The target is a peptidase C-terminal archaeal/bacterial domain-containing protein from Myxococcota.

Target sequence: MLAAIVLVLAGCGTSTAAPDAGIAAPPRAAEFRSPRVDTMLESASRVIRTRGFTADGDATRGFLLEQATEVRSTSMRTGSCYVALGVGSSAMRELDLRVFDGDGAEVARDAEQGPIAALRFCPAQNGTYFVAVRASAGSGLYATRTFRGPTGIAFRVDDVLRAVAPAVAPTERDPG

Starting minibinder sequence: QTPAEFRAQSRYIFEALAASGKVDVKAWDVEDGRLVLYDSANKRFVLSQEVVDDLVEQIRLAE

In silico complex, binder last:
């Protein structure tokens, strides 16, 4: 009575090896650490700290596709001023920062071109604020960090930019 | 690097990005020797080789 052996229908034994052969386990979630991005972040951070600001939380790292935005919330208080810093890898040609309040109104944005952005913001209200980073041109790895300091500290974005990007500045000068 | 090696590397990049939870990617392909990513809205992104090289180096070194 085994003349109708469906051993040919035992093909399930061979097909099961193909469906998931590509992945045994997913890669661990990486922090997207980059020595070059971390060096840029530290160089800019050192200028900000020298002005009297203190890091306010840890750096955020990731990868942005072109035109993508990542938003992080941060608590801010009146009586302090904050600096938001963003740096992008060489593949990211333009990175932009904006800050929004709890009502969704933009309260600060950077004005700089290129892969490095910094802004200073002194909140008029305690609350949760949102720091948005956008890859406005080019995709790439990035890092962001926020700093806090007292009011009245002079802060010049150009000092941060010079610390990080020594490249093509010589073609342009302000003679006076 | 062979086409098969590039495809394996591209799959690895996609899976690392997806596993991060920080990048909106849902699918990938290789077209004309380039890694192509799709987001949740089916928007298509063709990655330059410079971006691919950055991701490979940085993802591996993050371990």
């Amino acid at each position: 009575m085994l003349a109708a052996i469906v051993l040919v229908l035992a093909g399930c034994g061979t097909s099961t090896a193909a469906p998931d052969a590509g992945i045994a386990a997913p890669p661990r979630a990486a922090e997207f650490r980059s020595p070059r991005v971390d060096t840029m972040l530290e160089s800019a951070s050192r200028v900000i700290r020298t002005r009297g600001f203190t890091a306010d939380g840890d750096a955020t790292r990731g990868f942005l596709l072109e035109q993508a935005t990542e938003v992080r919330s941060t608590s801010m208080r009146t009586g302090s001023c904050y600096v938001a810093l963003g740096v992008g890898s060489s593949a990211m040609r333009e990175l932009d920062l904006r800050v929004f309040d709890g009502d969704g109104a933009e309260v600060a944005r950077d004005a700089e071109q290129g892969p490095i952005a910094a802004l200073r913001f002194c909140p008029a209200q305690n609350g949760t604020y949102f720091v948005a980073v956008r890859a406005s041109a080019g995709s790439g790895l990035y890092a962001t960090r926020t700093f806090r300091g007292p009011t009245g500290i002079a802060f010049r974005v150009d000092d941060v930019l010079r610390a990080v990007a020594p490249a093509v500045a010589p073609t342009e000068r302000d003679p006076g | 690097q062979t086409p098969a090696e590039f495809r394996a590397q591209s799959r690895y990049i996609f899976e690392a990005l997806a596993a991060s939870g920080k990048v909106d990617v849902k699918a990938w392909d290789v077209e004309d020797g380039r890694l192509v990513l799709y987001d949740s809205a089916n928007k298509r992104f063709v990655l330059s080789q410079e971006v691919v090289d950055d991701l490979v180096e940085q993802i591996r070194l993050a371990e």

All structures here are computed rather than measured, as is every verdict on whether a mutation strengthens, weakens or preserves binding.

## Design 1: L17V/S20R

What does L17V/S20R, in the binder's first helix, do to the starting design, our initial reference?

Prediction: The pair is expected to reduce affinity. In the reference, Leu17 rests against target Phe32 and Phe63, and Ser20 against Phe32. The variant cannot be placed reliably on the target. Valine may be too short to reach the rings, or arginine may fit poorly beside them.

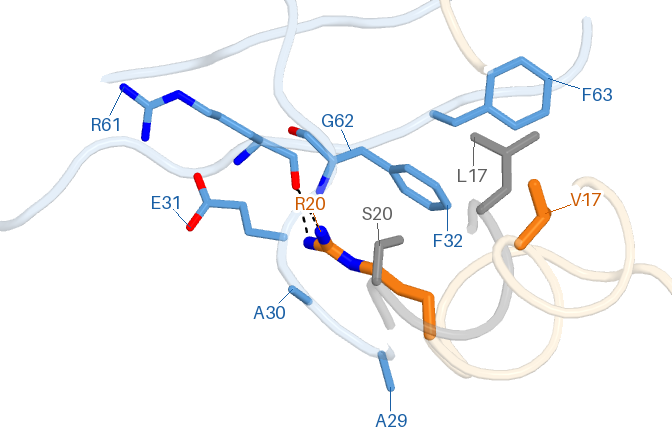
L17V/S20R near target Phe32 and Phe63, with old side chains gray, new ones orange and target residues blue. Throughout, dashed lines are the polar contacts of just the one model drawn; a bond that most other predictions lack is treated as absent in the text.

## Design 2: D54E

What happens with D54E, in the binder's second helix?

Prediction: The mutation is predicted to be harmless, with no clear gain, so the reference stays. Asp54 only grazes target Ser89, Ala91 and Leu141. The longer glutamate keeps the charge, hydrogen-bonds to Ser89 and leans on Leu141, but these contacts bring no evident advantage.

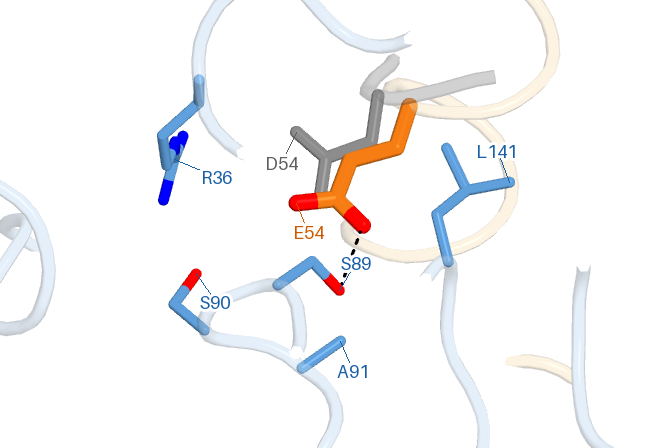
D54E with target Ser89, Ala91 and Leu141.

## Design 3: K22D/D54L

How does the binder respond to K22D/D54L?

Prediction: These mutations are predicted to destabilize the complex severely. In the reference, binder loop residue Lys22 hydrogen-bonds to the backbone of target Arg61. The variant has no dependable binding arrangement. Aspartate cannot donate that bond and would bring negative charge near target Glu70, though losing the polar side chain at 54 may also matter.

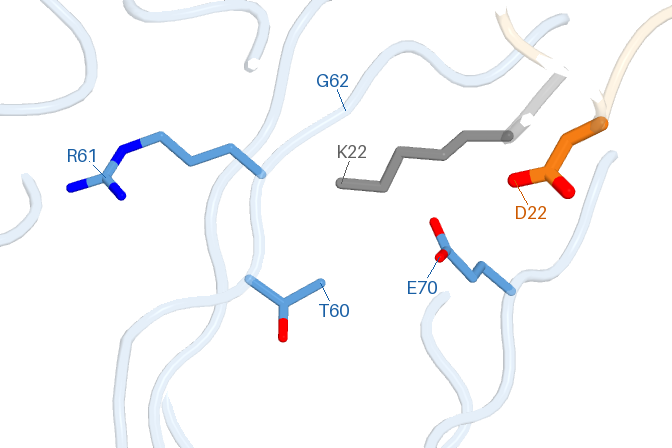
K22D laid onto the earlier design's pose, near target Arg61 and Glu70.

## Design 4: K22R

What follows from K22R, which keeps the loop's positive charge?

Prediction: It is expected to enhance affinity greatly, and this design becomes the reference. Arg22 retains the hydrogen bond to the target's Arg61 backbone, adds a salt bridge with Glu70 and lies against Phe32. Its broad, flat guanidinium group probably serves these neighbors together better than lysine's amine can. Elsewhere, binder Gln58 trades contact with target Ser34 for Ala30.

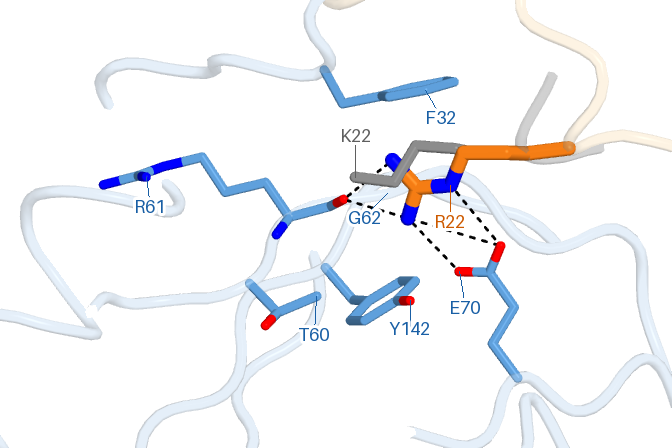
K22R with target Phe32, Arg61 and Glu70.

## Design 5: F45M

What is the effect of F45M, in the binder's third strand?

Prediction: The mutation is predicted to be very harmful. Phe45 covers target Leu65 and Glu66, whereas methionine reaches only Leu65. A flexible chain may be a poor substitute for a rigid ring here. A new salt bridge between binder Asp54 and target Arg36 does not compensate.

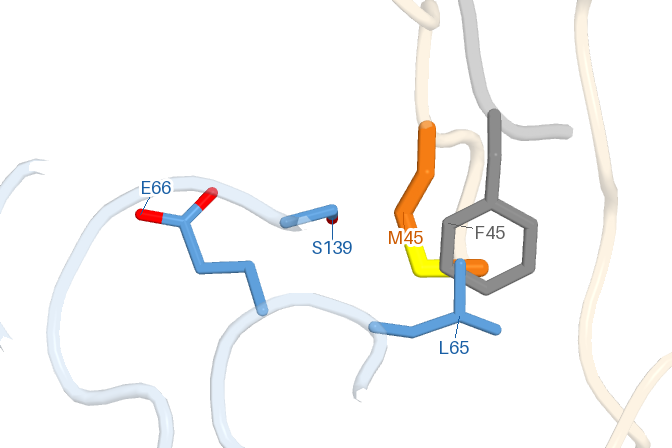
F45M with target Leu65 and Glu66.

## Design 6: Q58H

How does Q58H, in the second helix, compare with the reference?

Prediction: It is expected to leave affinity about the same and is not kept. Gln58 runs along target Ala30, Glu31, Phe32 and Arg33. Histidine gives up Ala30 but hydrogen-bonds to the backbone of Phe32 and Arg33. Such bonds replace bonds to water, which may explain the lack of a net gain.

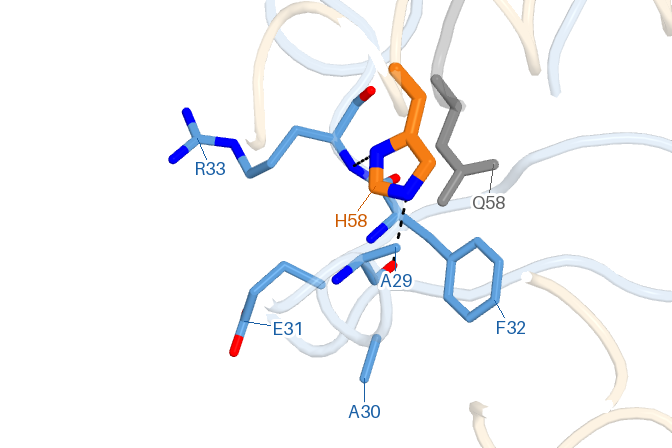
Q58H beside the target loop from Ala29 to Arg33.

## Design 7: F45H/D54I

What do F45H and D54I do together?

Prediction: They are predicted to destabilize the complex markedly. His45 keeps target Leu65 but loses Glu66, while Ile54 touches Leu141 as aspartate did. Binder Arg22 and Gln58 gain hydrogen bonds to target Tyr142 and the Arg33 backbone, but Gln58 leaves Ala30 and binder Leu61 leaves Pro35. The smaller, more polar ring at 45 is a plausible cause, though D54I may contribute.

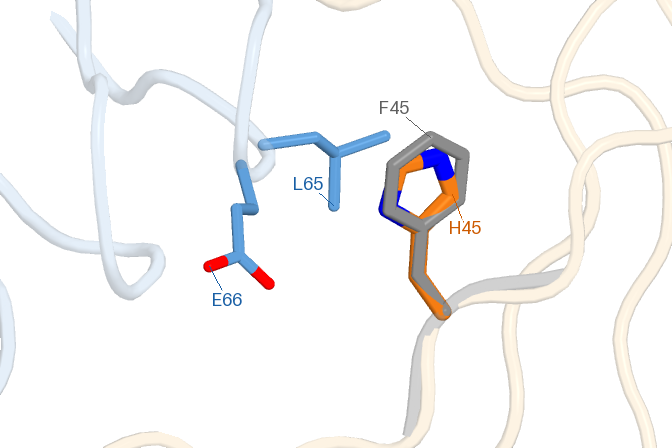
F45H near target Leu65 and Glu66, with the old binder laid onto the new pose.

## Design 8: F45L

What happens when F45L puts a branched hydrocarbon in the strand?

Prediction: Affinity is expected to fall sharply. Like methionine, leucine meets target Leu65 but not Glu66, and binder Asp54 again pairs with target Arg36. Hydrophobicity alone seems insufficient at 45.

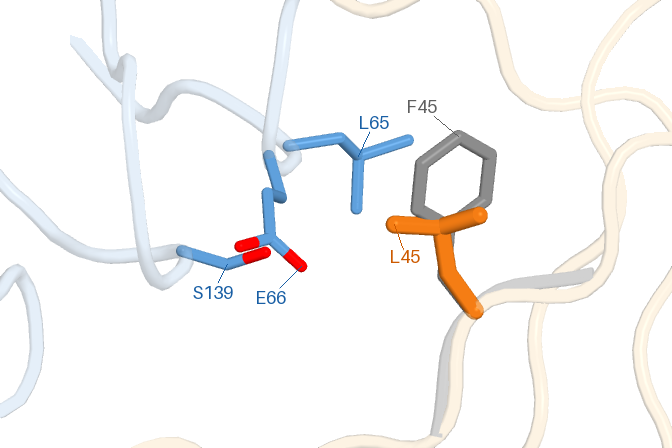
F45L near target Leu65 and Glu66, with the old binder laid onto the new pose.

## Design 9: L17E

How does the first helix respond to L17E?

Prediction: The mutation is predicted to be highly harmful. Leu17 contacts target Phe32 and Phe63, and with glutamate there the model finds no trustworthy placement for the binder. Burying a carboxylate against aromatic rings would strip it of water without supplying a partner, a likely reason for the loss.

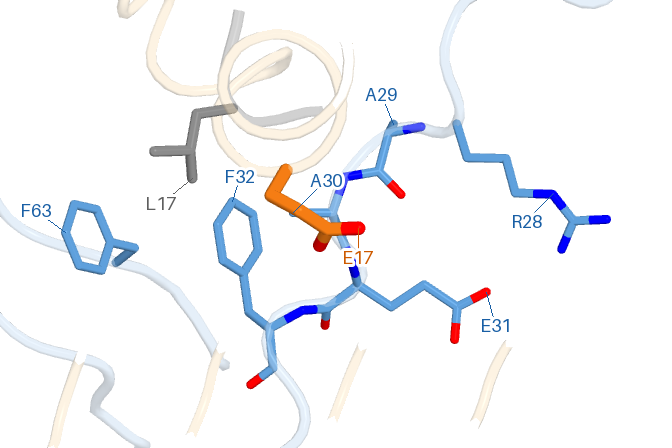
L17E laid onto the earlier design's pose, near target Phe32 and Phe63.

## Design 10: F45I

What does F45I do in the third strand?

Prediction: It is expected to reduce affinity, though less drastically than methionine or leucine. Ile45 likewise holds only target Leu65, and the binder moves. Binder Lys43 now hydrogen-bonds to the target's Glu66 backbone, Asp54 pairs with Arg36, and Gln58 loses Ala30. The new bond to Glu66, or isoleucine's preference for strands, may soften the loss of the ring.

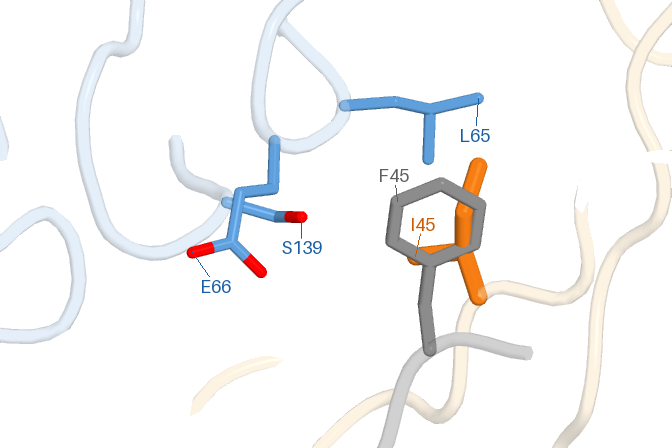
F45I with target Leu65 and Glu66.

## Design 11: A16G/S48L/D54M

How does the combination A16G/S48L/D54M fare?

Prediction: It is predicted to destabilize the complex greatly. In the reference, binder Ala16 forms a backbone hydrogen bond with target Ala30, loop residue Ser48 skims Ala91, and Asp54 meets Leu141. The variant's position on the target is uncertain. Glycine could loosen the first helix, or the larger hydrophobic side chains could crowd the interface, but these effects cannot be separated.

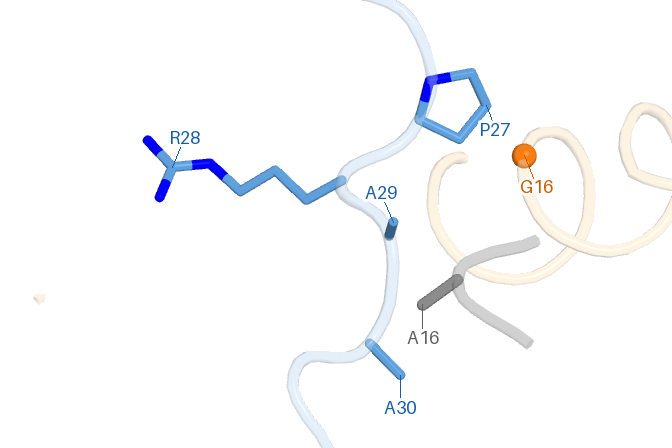
A16G laid onto the earlier design's pose, near target Pro27 to Ala30.

## Design 12: R22N

What is the result of R22N in the binder's loop?

Prediction: A large reduction in affinity is expected. Arginine's contact with target Phe32, its hydrogen bond to the Arg61 backbone and its salt bridge with Glu70 all disappear, and asparagine merely brushes Glu70. Polarity is apparently not enough without length and positive charge.

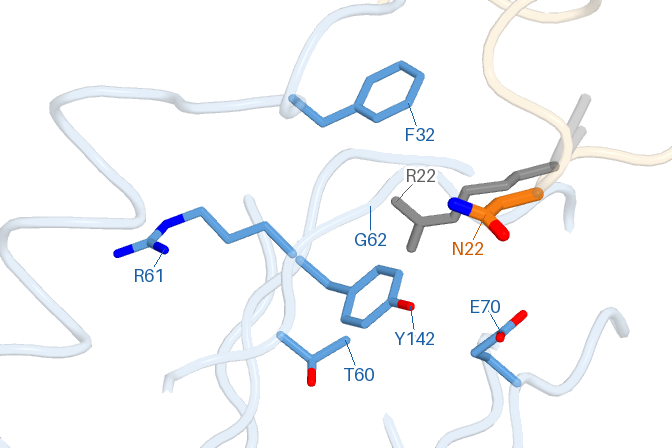
R22N with target Phe32, Arg61 and Glu70.

## Design 13: K43R/F45Y/Q58A

What comes of K43R/F45Y/Q58A, spanning the third strand and second helix?

Prediction: The combination is predicted to stabilize the complex and becomes the reference. The binder repositions, and Ala58 meets target Phe32 and Leu141 instead of glutamine's stretch from Ala30 to Arg33. Lys43 was only just within reach of target Glu66 and Gln67, and Arg43 has no lasting partner. Tyr45 keeps Leu65 but not Glu66, while binder Arg22 loses Phe32.

The contacts do not readily explain the gain, and no single mutation can be credited. Since Glu66 contact is lost here too, the earlier results at 45 may owe more to removing the six-membered ring.

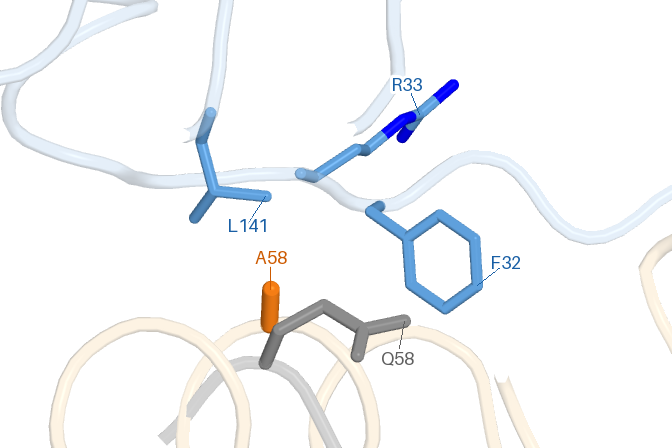
Q58A near target Phe32, Arg33 and Leu141, with the old binder laid onto the new pose.

## Design 14: E50A/V51A

What happens when E50A/V51A shortens neighboring side chains in the second helix?

Prediction: The pair is expected to enhance affinity, and it is carried forward in a new reference. Glu50 hydrogen-bonded to target Ser90 and touched Ala91, while Val51 met Phe63. The alanines make only glancing contact around Ser90, Ala91 and Ser139. However, binder Leu47 now reaches Phe63, and Asp54 settles against Leu141. Less bulk may let these neighbors approach, and alanine also favors helices. Neither mutation is tested alone.

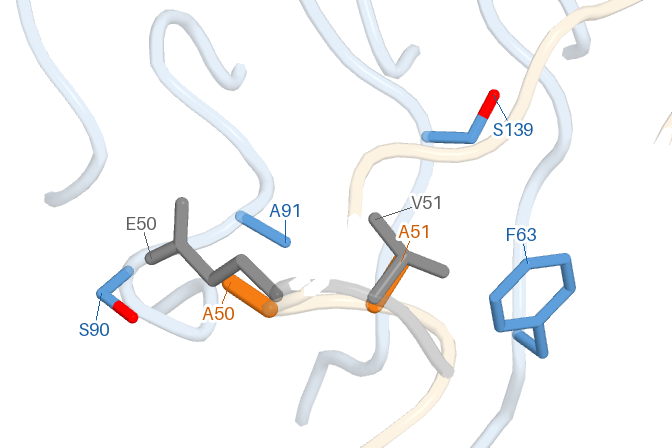
E50A/V51A with target Phe63, Ser90, Ala91 and Ser139.

## Design 15: R22Y/L55F/A62I

How does the binder fare with R22Y/L55F/A62I?

Prediction: The set is predicted to be very harmful. Tyr22 lies against target Phe32, as Arg22 does in the current reference, and against Gly62, but lacks the bonds to Arg61 and Glu70. Phe55 extends leucine's contact with target Phe63 to Phe32 and Leu141, while position 62 stays peripheral. As the binder shifts, its Val25 gains target Leu65 and its Asp54 loses Leu141. Given R22N, losing arginine is the likeliest cause, though it is not isolated here.

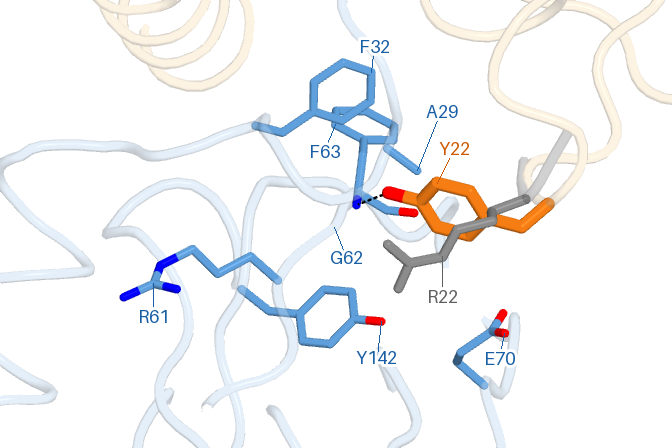
R22Y near target Phe32, Arg61 and Glu70, with the old binder laid onto the new pose.

## Design 16: S20F

What does S20F do in the first helix?

Prediction: It is predicted to be harmless but no real help, so serine stays. Ser20 touches target Phe32, and phenylalanine spreads further, over Ala30, Glu31 and Gly62. There seems to be room for bulk, but the wider contact brings no clear reward.

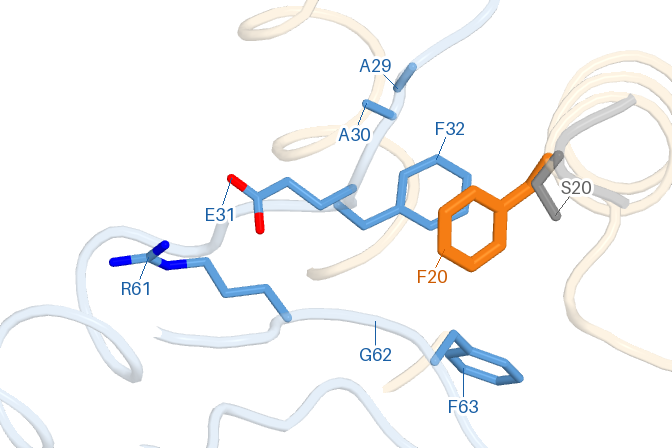
S20F with target Ala30, Glu31, Phe32 and Gly62.

## Design 17: V23A/L47I/E63Q

What follows from V23A/L47I/E63Q, all outside the binder's helices and strands?

Prediction: Affinity is expected to drop steeply. Val23 nestles against target Phe63 and Leu65, whereas alanine scarcely reaches Phe63. Isoleucine at 47 also loses leucine's close fit to Phe63. Binder residue 63 has no persistent target contact in either form. Poorer coverage of the hydrophobic patch probably explains the loss, though the shares of V23A and L47I are unknown.

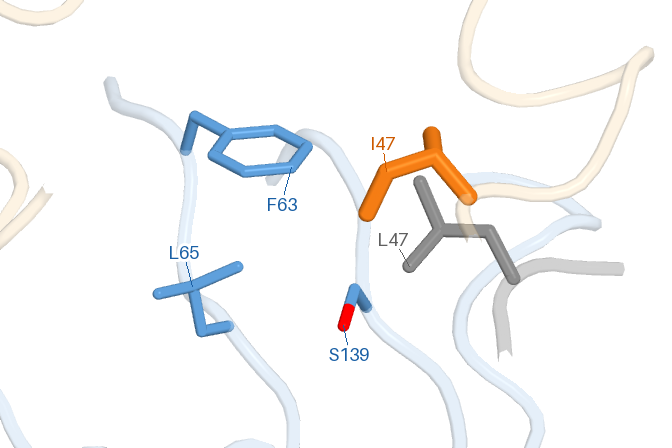
L47I with target Phe63, Leu65 and Ser139.

## What this target wants from a binder

The best overall is Design 14, carrying K22R/K43R/F45Y/E50A/V51A/Q58A. Its interface is modelled with confidence, and it is expected to bind far more tightly than the starting design.

Final sequence: QTPAEFRAQSRYIFEALAASGRVDVKAWDVEDGRLVLYDSANRRYVLSQAAVDDLVEAIRLAE

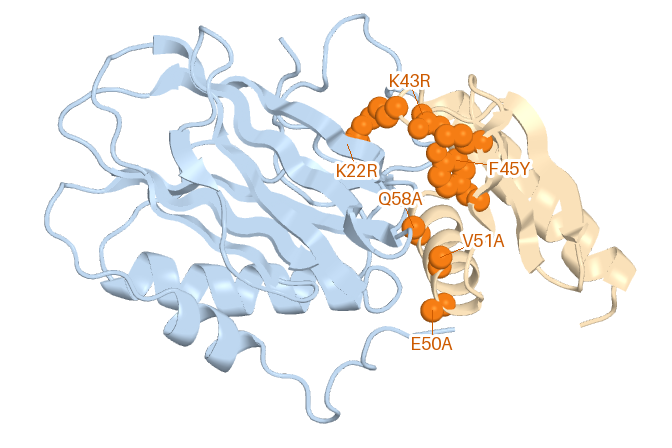
The whole final complex, with the target pale blue, the binder pale orange and side chains that differ from the start as orange spheres.

The predictions favor hydrophobic coverage of target Phe32, Phe63 and Leu65. Binder Leu17 spans both phenylalanines, Val23 bridges Phe63 and Leu65, and Leu47 and Leu55 meet Phe63. Position 45 appears to need phenylalanine or tyrosine, and in the final model Tyr45 touches both Leu65 and Glu66.

The clearest preference is for arginine at binder position 22, joining target Phe32, the Arg61 backbone and Glu70. In the second helix, alanines at 50, 51 and 58 are favored, though only as parts of combinations. Binder Asp54 and Glu57 pair with target Arg36, with Asp54 also reaching Ser89 and Leu141, while Glu57 and binder Leu61 rest on Pro35. Glutamate is tolerated at 54, whereas hydrophobic replacements appear only in combinations predicted to be harmful.

The predictions argue against an acidic residue at 17, losing arginine at 22, an aliphatic side chain at 45, and altering Val23 and Leu47 together. Extra contacts at 20, 54 or 58 are not by themselves predicted to enhance affinity.